# Shaping a nanobody against ADP-ribosylation/crystallin J1

A tryptophan on one helix is the landmark of this site on ADP-ribosylation/crystallin J1. Beside it lie further helical residues, strands bearing a tyrosine and a glutamate, and a loop rich in arginine and glycine. All structures and binding effects here come from computation, and only experiments could confirm them.

Target sequence: MAGTAFGRLTSPPMTERRTESGTTTLWRPTGPEELALVEASGWTAWPPRLPEQPIFYPVLNEDYAVRIARDWNVPASGSGHVTRFEADTAFLARYPVRRAGGETILELWVPAEELTEFNRHIVGRIEVVREFHAPA

Starting nanobody: QVQLVESGGGLVQAGGSLRLSCAASGSISNVLFMGWYRQAPGKQRELVATIIFADTIYYADSVKGRFTISRDNAKNTVYLQMNSLKPEDTAVYYCRHMYIRRGSYDDYWGQGTQVTVSS

Backbone model:
């Protein structure tokens, strides 16, 4: 992968902090098996990809993640979670913002072999910000 | 696992047409995304057309009105009808499918098919 551009959709707020160690907010919709591995990491790392999964896909829009978790993860596995995490903006410059649809369907393509290093650039903890469950 | 098999690429004169196909082999369900990207030499891979969220169709501005994406759910196949082809459409075209299963999702890419448009 060549260098990246950041996918900020609005002007940064005056408090968002590119002057010392700016971070970019990323989301990832996930199911219960991957979530359990993130929990086992102490909420600090995404698990290695399987051989047939060459790319890790964090997304740049919470609503994109919500649609996947609610409408696809829940039917597939009974629950869906939206996670949110911060990563070093300078490190993310290596990953161009990619479209998967309209202007708010944006993602990064992190090659599987780079995921270990990507995890070292996560700032703070990976947080669950939305949960969806199949009806009882 | 799922494999994507692309076909329909080739050499064509400007103004001509090609139809790309991408068939998924193996058992699939909960298809989130079926679509086409392209990459010209020295350029970044770019989205061409997609069906995402089951029924939302998007086209890149450079292909609107000339390309049509469609799918055959019975065959797990997505198509790209490419009309009024131009030399700037020359690229390797890649099929991408995304599926959601068991709390995670799988994303697959084809190996690519070359489209060359001569003037």
């Amino acid at each position: 992968m060549a260098g990246t551009a950041f996918g900020r959709l609005t002007s940064p707020p005056m408090t968002e902090r590119r002057t010392e160690s700016g971070t970019t907010t990323l989301w990832r919709p996930t199911g219960p098996e991957e979530l359990a591995l993130v929990e086992a990491s102490g909420w600090t790392a995404w698990p290695p990809r399987l051989p047939e999964q060459p790319i890790f896909y964090p997304v740049l829009n919470e609503d994109y993640a919500v649609r996947i978790a609610r409408d696809w993860n829940v039917p597939a596995s009974g629950s869906g979670h939206v996670t949110r995490f911060e990563a070093d903006t300078a490190f993310l410059a290596r990953y161009p913002v990619r479209r998967a649809g309209g202007e708010t369907i944006l993602e990064l393509w992190v090659p599987a072999e780079e995921l270990t290093e990507f995890n070292r650039h996560i700032v703070g903890r990976i947080e669950v910000v939305r949960e969806f469950h199949a009806p009882a | 696992q799922v494999q994507l098999v692309e076909s329909g690429g080739g050499l064509v004169q400007a103004g001509g047409s090609l139809r790309l196909s991408c068939a998924a082999s193996g058992s699939i369900s909960n298809v989130l995304f079926m679509g086409w990207y392209r990459q010209a030499p020295g350029k970044q891979r770019e989205l061409v057309a997609t069906i995402i969220f089951a029924d939302t169709i998007y086209y890149a501005d450079s292909v609107k009105g000339r390309f049509t994406i469609s799918r055959d759910n019975a065959k797990n196949t997505v198509y790209l009808q490419m009309n009024s082809l131009k030399p700037e459409d020359t690229a390797v075209y890649y099929c991408r499918h995304m599926y959601i299963r068991r709390g995670s999702y799988d994303d697959y890419w084809g190996q690519g098919t070359q489209v060359t448009v001569s003037s």

Numbering runs sequentially along each chain, without an antibody scheme. Substitutions are always in the nanobody, and each candidate is compared with the parent, the best design up to that point.

## CDR1 and the helical face

Changing valine 31 to alanine and phenylalanine 33 to leucine gives a candidate that outperforms the starting design in silico. Ala31 only grazes target Trp72, losing a backbone hydrogen bond, while Leu33 takes over the contact with target Ala100. Binder Thr50 gains a hydrogen bond to that alanine's backbone, perhaps because leucine lets the loop settle closer, though neither substitution is isolated. Both carry forward.

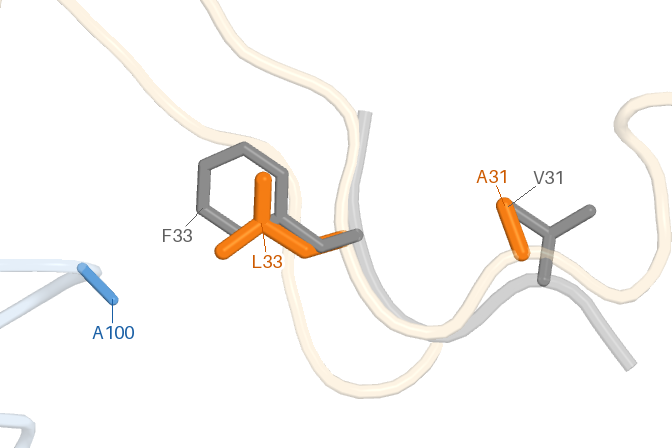
Valine 31 to alanine and phenylalanine 33 to leucine near target Ala100, with old side chains gray, new ones orange and target residues blue. Here and below, any dashes link polar atoms that lie close in one sampled model; the text counts only contacts that most of the models share.

Leucine 32 to phenylalanine with aspartate 107 to arginine scores far below the parent. Phe32 still touches target Ile68 and Trp72, and Arg107 still hydrogen-bonds to target Tyr57. Those contacts leave the drop unexplained, although reversing a charge near binder Arg96 could be unfavorable.

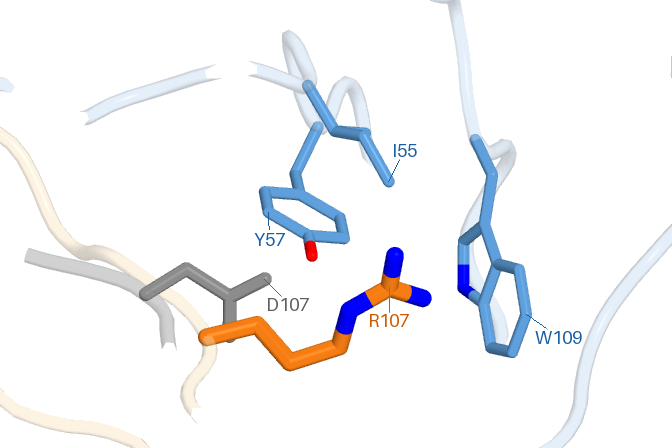
Aspartate 107 to arginine, with target Ile55, Tyr57 and Trp109.

## CDR2 and the anchors of CDR3

With phenylalanine 53 to glutamine and arginine 102 to threonine, the nanobody is predicted to bind much worse. Phe53 nestles among target Tyr64, Arg67, Trp72 and Ile105, whereas Gln53 meets target Pro48 in a different pose. Position 102 makes only glancing contacts either way, so the missing ring is the likelier cause.

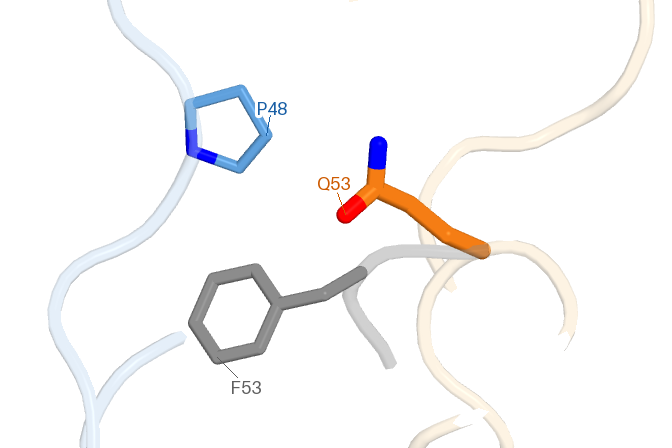
Phenylalanine 53 to glutamine near target Pro48, with the old binder laid onto the new pose.

The next candidate, tyrosine 58 to arginine plus tyrosine 105 to phenylalanine, underperforms heavily in silico. Arg58 stays against target Gly101 and Gly102. Phe105 keeps target Arg28, Pro29 and Tyr57 and adds Ile68, but lacks the parent's backbone hydrogen bond to target Gln53. So little changes that the size of the loss is hard to explain.

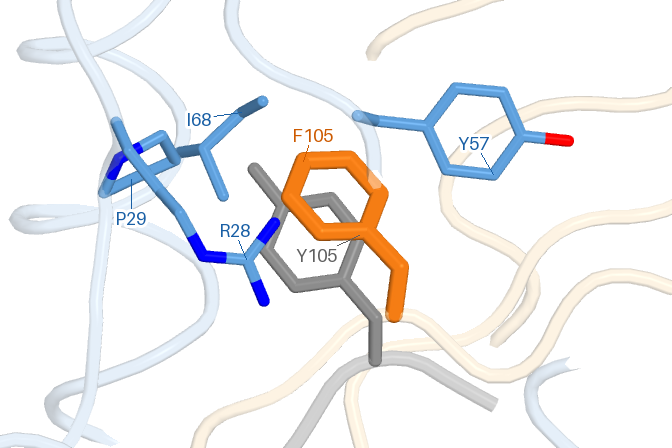
Tyrosine 105 to phenylalanine, with target Arg28, Pro29, Tyr57 and Ile68.

Arginine 96 to tyrosine together with isoleucine 100 to phenylalanine scores far below the parent. No reliable binding arrangement emerges. In the parent, Arg96 forms a salt bridge with target Glu107, which tyrosine cannot replace, and Ile100 fits against target Ile68, Trp72 and Asn73.

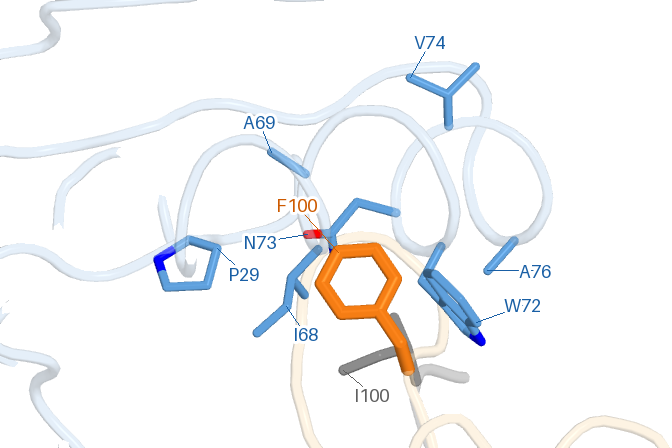
Isoleucine 100 to phenylalanine, laid onto the parent's pose, with target residues including Ile68, Trp72 and Asn73.

Combining leucine 32 to phenylalanine with methionine 98 to phenylalanine scores about level with the parent, which stays. Phe32 adds target Tyr64 to its neighbors, and Phe98 preserves the contact with target Tyr57. Binder Tyr105 trades its own Tyr57 contact for hydrogen bonds. Since Phe32 is tolerated here, Arg107 looks the more probable culprit earlier.

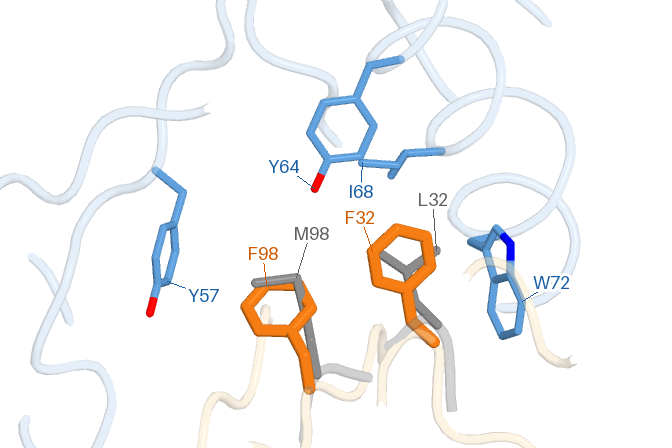
Leucine 32 and methionine 98, each to phenylalanine, with target Tyr57, Tyr64, Ile68 and Trp72.

Leucine 32 to methionine and arginine 96 to lysine together are predicted to bind far worse. Met32 keeps leucine's partners, but Lys96 hydrogen-bonds to target Tyr57 instead of pairing with Glu107, and several contacts with the target's Arg99 to Gly101 loop disappear. Positive charge alone may not reproduce arginine's reach and geometry.

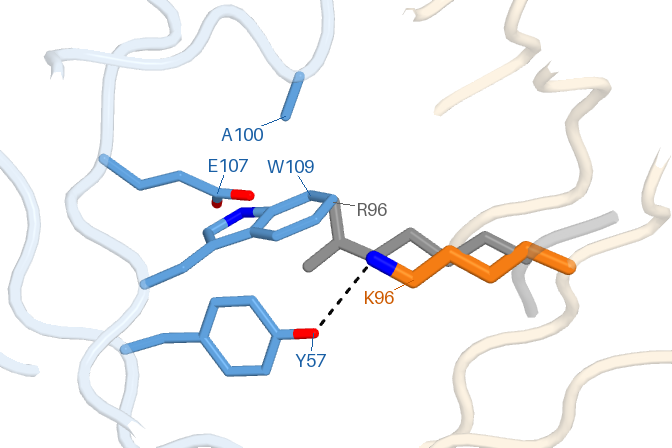
Arginine 96 to lysine, with target Tyr57, Ala100, Glu107 and Trp109.

A steep fall below the parent's score follows isoleucine 100 to phenylalanine with glycine 103 to alanine. Phe100 retains the same helical partners, while Ala103 loses glycine's backbone hydrogen bonds to target Gly31 and Ser77. Glycine allows backbone angles that alanine resists, which may matter here, though the bulkier Phe100 could contribute.

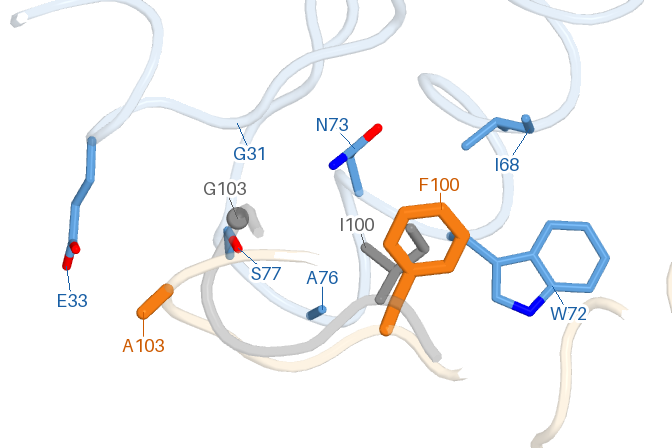
Isoleucine 100 to phenylalanine and glycine 103 to alanine, with target residues including Gly31, Trp72 and Ser77.

## The aromatic cluster and nearby strands

Phenylalanine 53 to glycine, paired with arginine 96 to phenylalanine, underperforms badly in silico. The model cannot place this candidate with confidence. It removes both the ring beside target Trp72 and the charge facing target Glu107, so their effects cannot be separated.

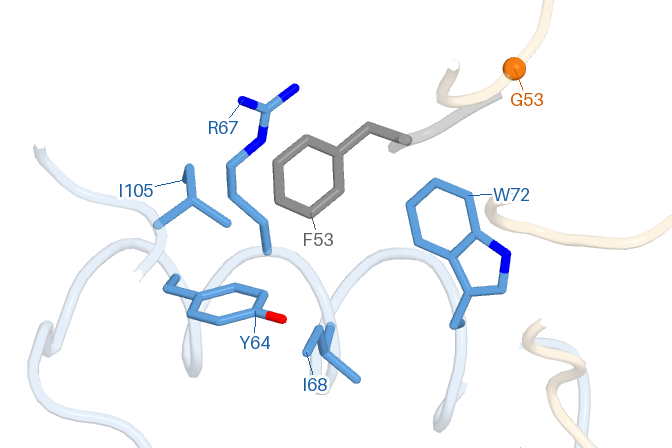
Phenylalanine 53 to glycine, laid onto the parent's pose, with target Tyr64, Arg67, Ile68, Trp72 and Ile105.

For phenylalanine 53 to lysine with methionine 98 to valine, the prediction is much worse binding. The docking is again uncertain. Lysine would bring a positive charge to a largely hydrophobic patch bordered by target Arg67, and valine may be too short to reach target Tyr57.

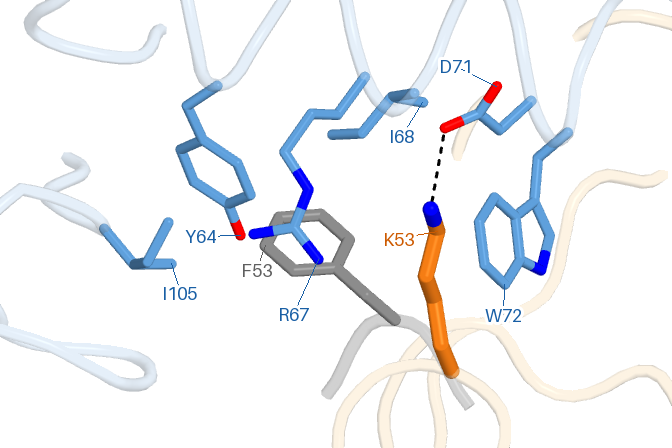
Phenylalanine 53 to lysine, with target residues including Tyr64, Arg67 and Trp72.

Substituting arginine 96 to threonine and tyrosine 105 to phenylalanine yields a score below the parent's. Thr96 makes no lasting target contact, and Phe105 again gains target Ile68 while losing the bond to target Gln53. The decline is milder than with Lys96, so the absent salt bridge cannot alone set the size of these losses.

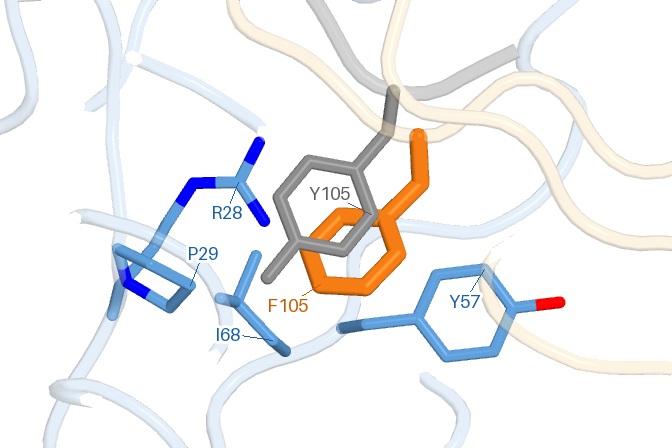
Tyrosine 105 to phenylalanine, beside target Arg28, Pro29, Tyr57 and Ile68.

Asparagine 30 to tyrosine plus phenylalanine 53 to glutamate is predicted to bind far worse. No dependable pose is found. Asn30 only brushes target Trp72 in the parent, which points toward position 53: glutamate might attract target Arg67, but offers no broad nonpolar face.

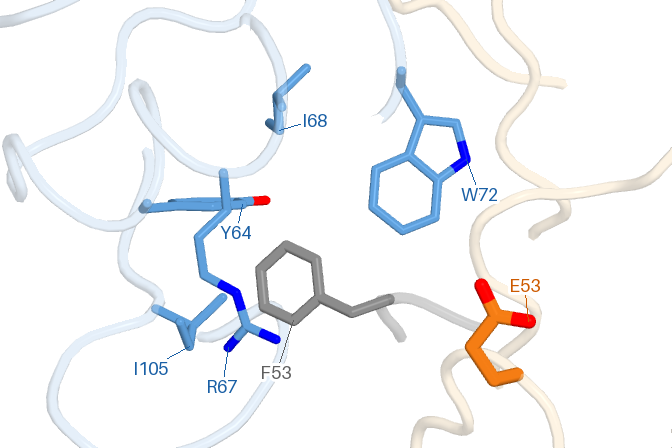
Phenylalanine 53 to glutamate, laid onto the parent's pose, with target Tyr64, Arg67, Ile68, Trp72 and Ile105.

## Around target Tyr57 and Trp72

Leucine 32 to valine with aspartate 107 to threonine roughly matches the parent in silico and is not kept. Val32 still reaches target Ile68 and Trp72. Thr107 rests against target Tyr57 without aspartate's hydrogen bond, suggesting that this bond is dispensable.

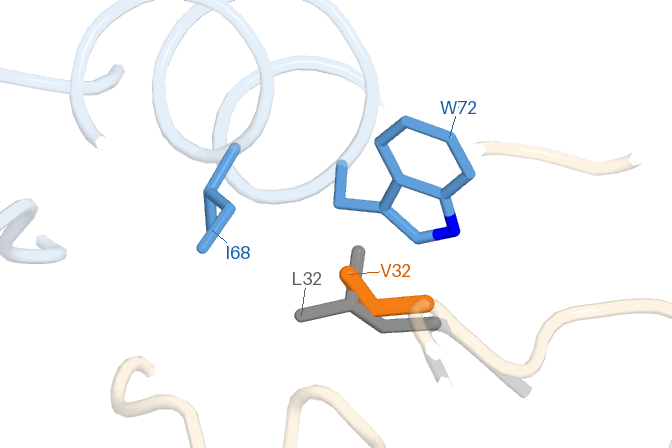
Leucine 32 to valine, with target Ile68 and Trp72.

The candidate carrying isoleucine 100 to glutamine and aspartate 107 to serine scores below the parent. Ser107 keeps both the contact and the hydrogen bond with target Tyr57. Gln100 exchanges hydrophobic contact with the helix for a hydrogen bond to target Ser77, probably a poor trade, since water competes for such bonds.

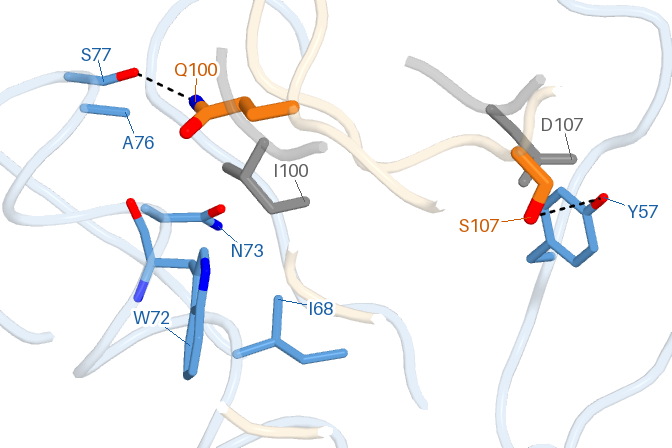
Isoleucine 100 to glutamine and aspartate 107 to serine, with target residues including Tyr57, Trp72 and Ser77.

Methionine 34 to leucine with aspartate 107 to serine is predicted to bind better than the parent. Neither residue at 34 steadily touches the target, so any effect there is presumably indirect. Ser107 touches target Tyr57, now without a hydrogen bond, while binder Asn30 and Ser104 gain bonds to target Trp72 and Arg28, respectively. Credit cannot be divided, but the result casts further suspicion on Gln100 in the previous candidate. Both substitutions enter the parent.

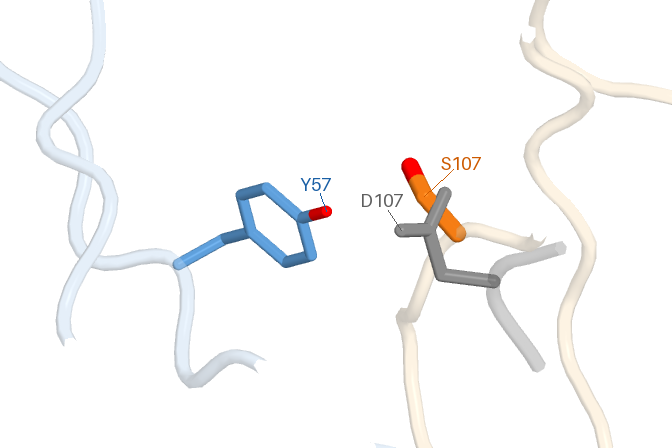
Aspartate 107 to serine, with target Tyr57.

## Facing the glycine-rich loop

Alanine 31 to tyrosine and threonine 50 to serine underperform this new parent in silico. Tyr31 only skims target Trp72 despite its size, and Ser50 keeps the hydrogen bond to target Ala100. Binder Ile52 loses contact with that alanine and Ser104 its bond to target Arg28, hinting at a looser fit.

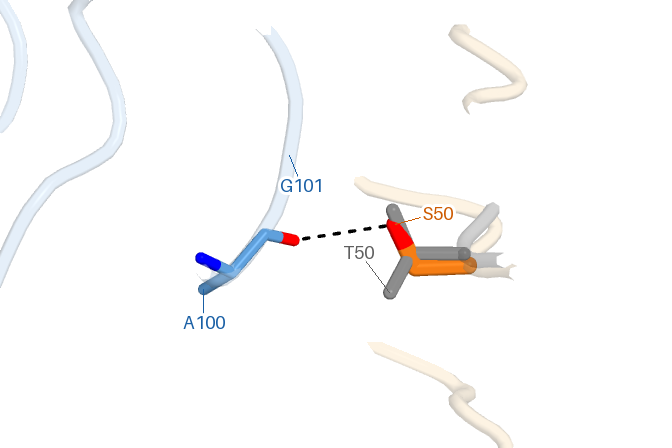
Threonine 50 to serine, with target Ala100 and Gly101.

Isoleucine 52 to tyrosine with tyrosine 58 to arginine scores far below the parent. The original pair covers target Ala100, Gly101, Gly102 and Ile105. The replacements land around target Leu37 to Gly42 in another pose, possibly because added bulk and charge suit the original loop poorly.

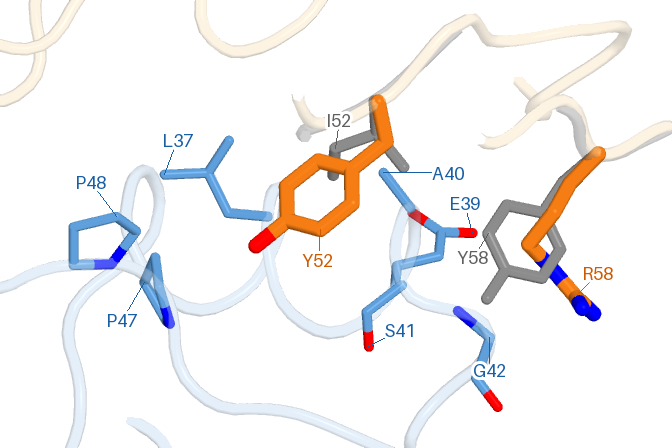
Isoleucine 52 to tyrosine and tyrosine 58 to arginine near target Leu37, Ala40, Ser41 and Gly42, with the old binder laid onto the new pose.

## What the target asks of a binder

The best design combines valine 31 to alanine, phenylalanine 33 to leucine, methionine 34 to leucine and aspartate 107 to serine. It outperforms the start in silico, with a confidently modelled interface.

Final nanobody: QVQLVESGGGLVQAGGSLRLSCAASGSISNALLLGWYRQAPGKQRELVATIIFADTIYYADSVKGRFTISRDNAKNTVYLQMNSLKPEDTAVYYCRHMYIRRGSYDSYWGQGTQVTVSS

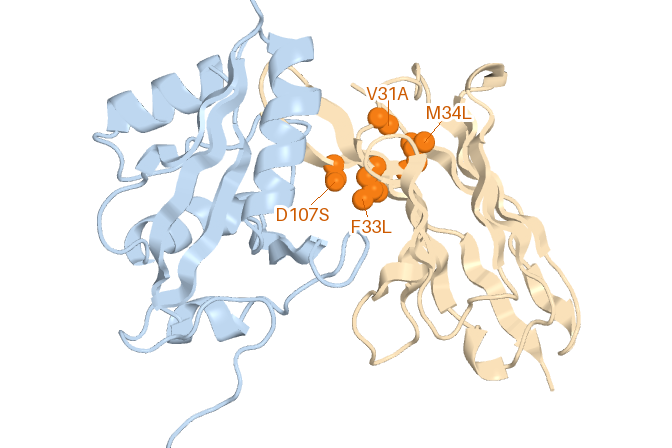
The final complex, with the target pale blue, the binder pale orange and side chains that differ from the start as orange spheres.

Because substitutions come in pairs, individual preferences remain inferences. The predictions favor a hydrophobic grip around target Trp72, using the binder's aromatic Phe53, aliphatic Ile100 and a nonpolar residue at 32, where size is flexible. They also favor binder Arg96 opposite target Glu107, Gly103 for backbone pairing with target Gly31, and Tyr105 against target Arg28, Pro29 and Tyr57.

Along the target's Arg99 to Gly102 loop, the preferred binder residues are Leu33, Thr50, Ile52 and Tyr58, supported by framework contacts from Tyr37 and Leu47. Small residues suit binder positions 31 and 107, and leucine suits 34.

The predictions argue against replacing Phe53 or Arg96, putting glutamine or phenylalanine at 100, or introducing arginine at 58 or 107.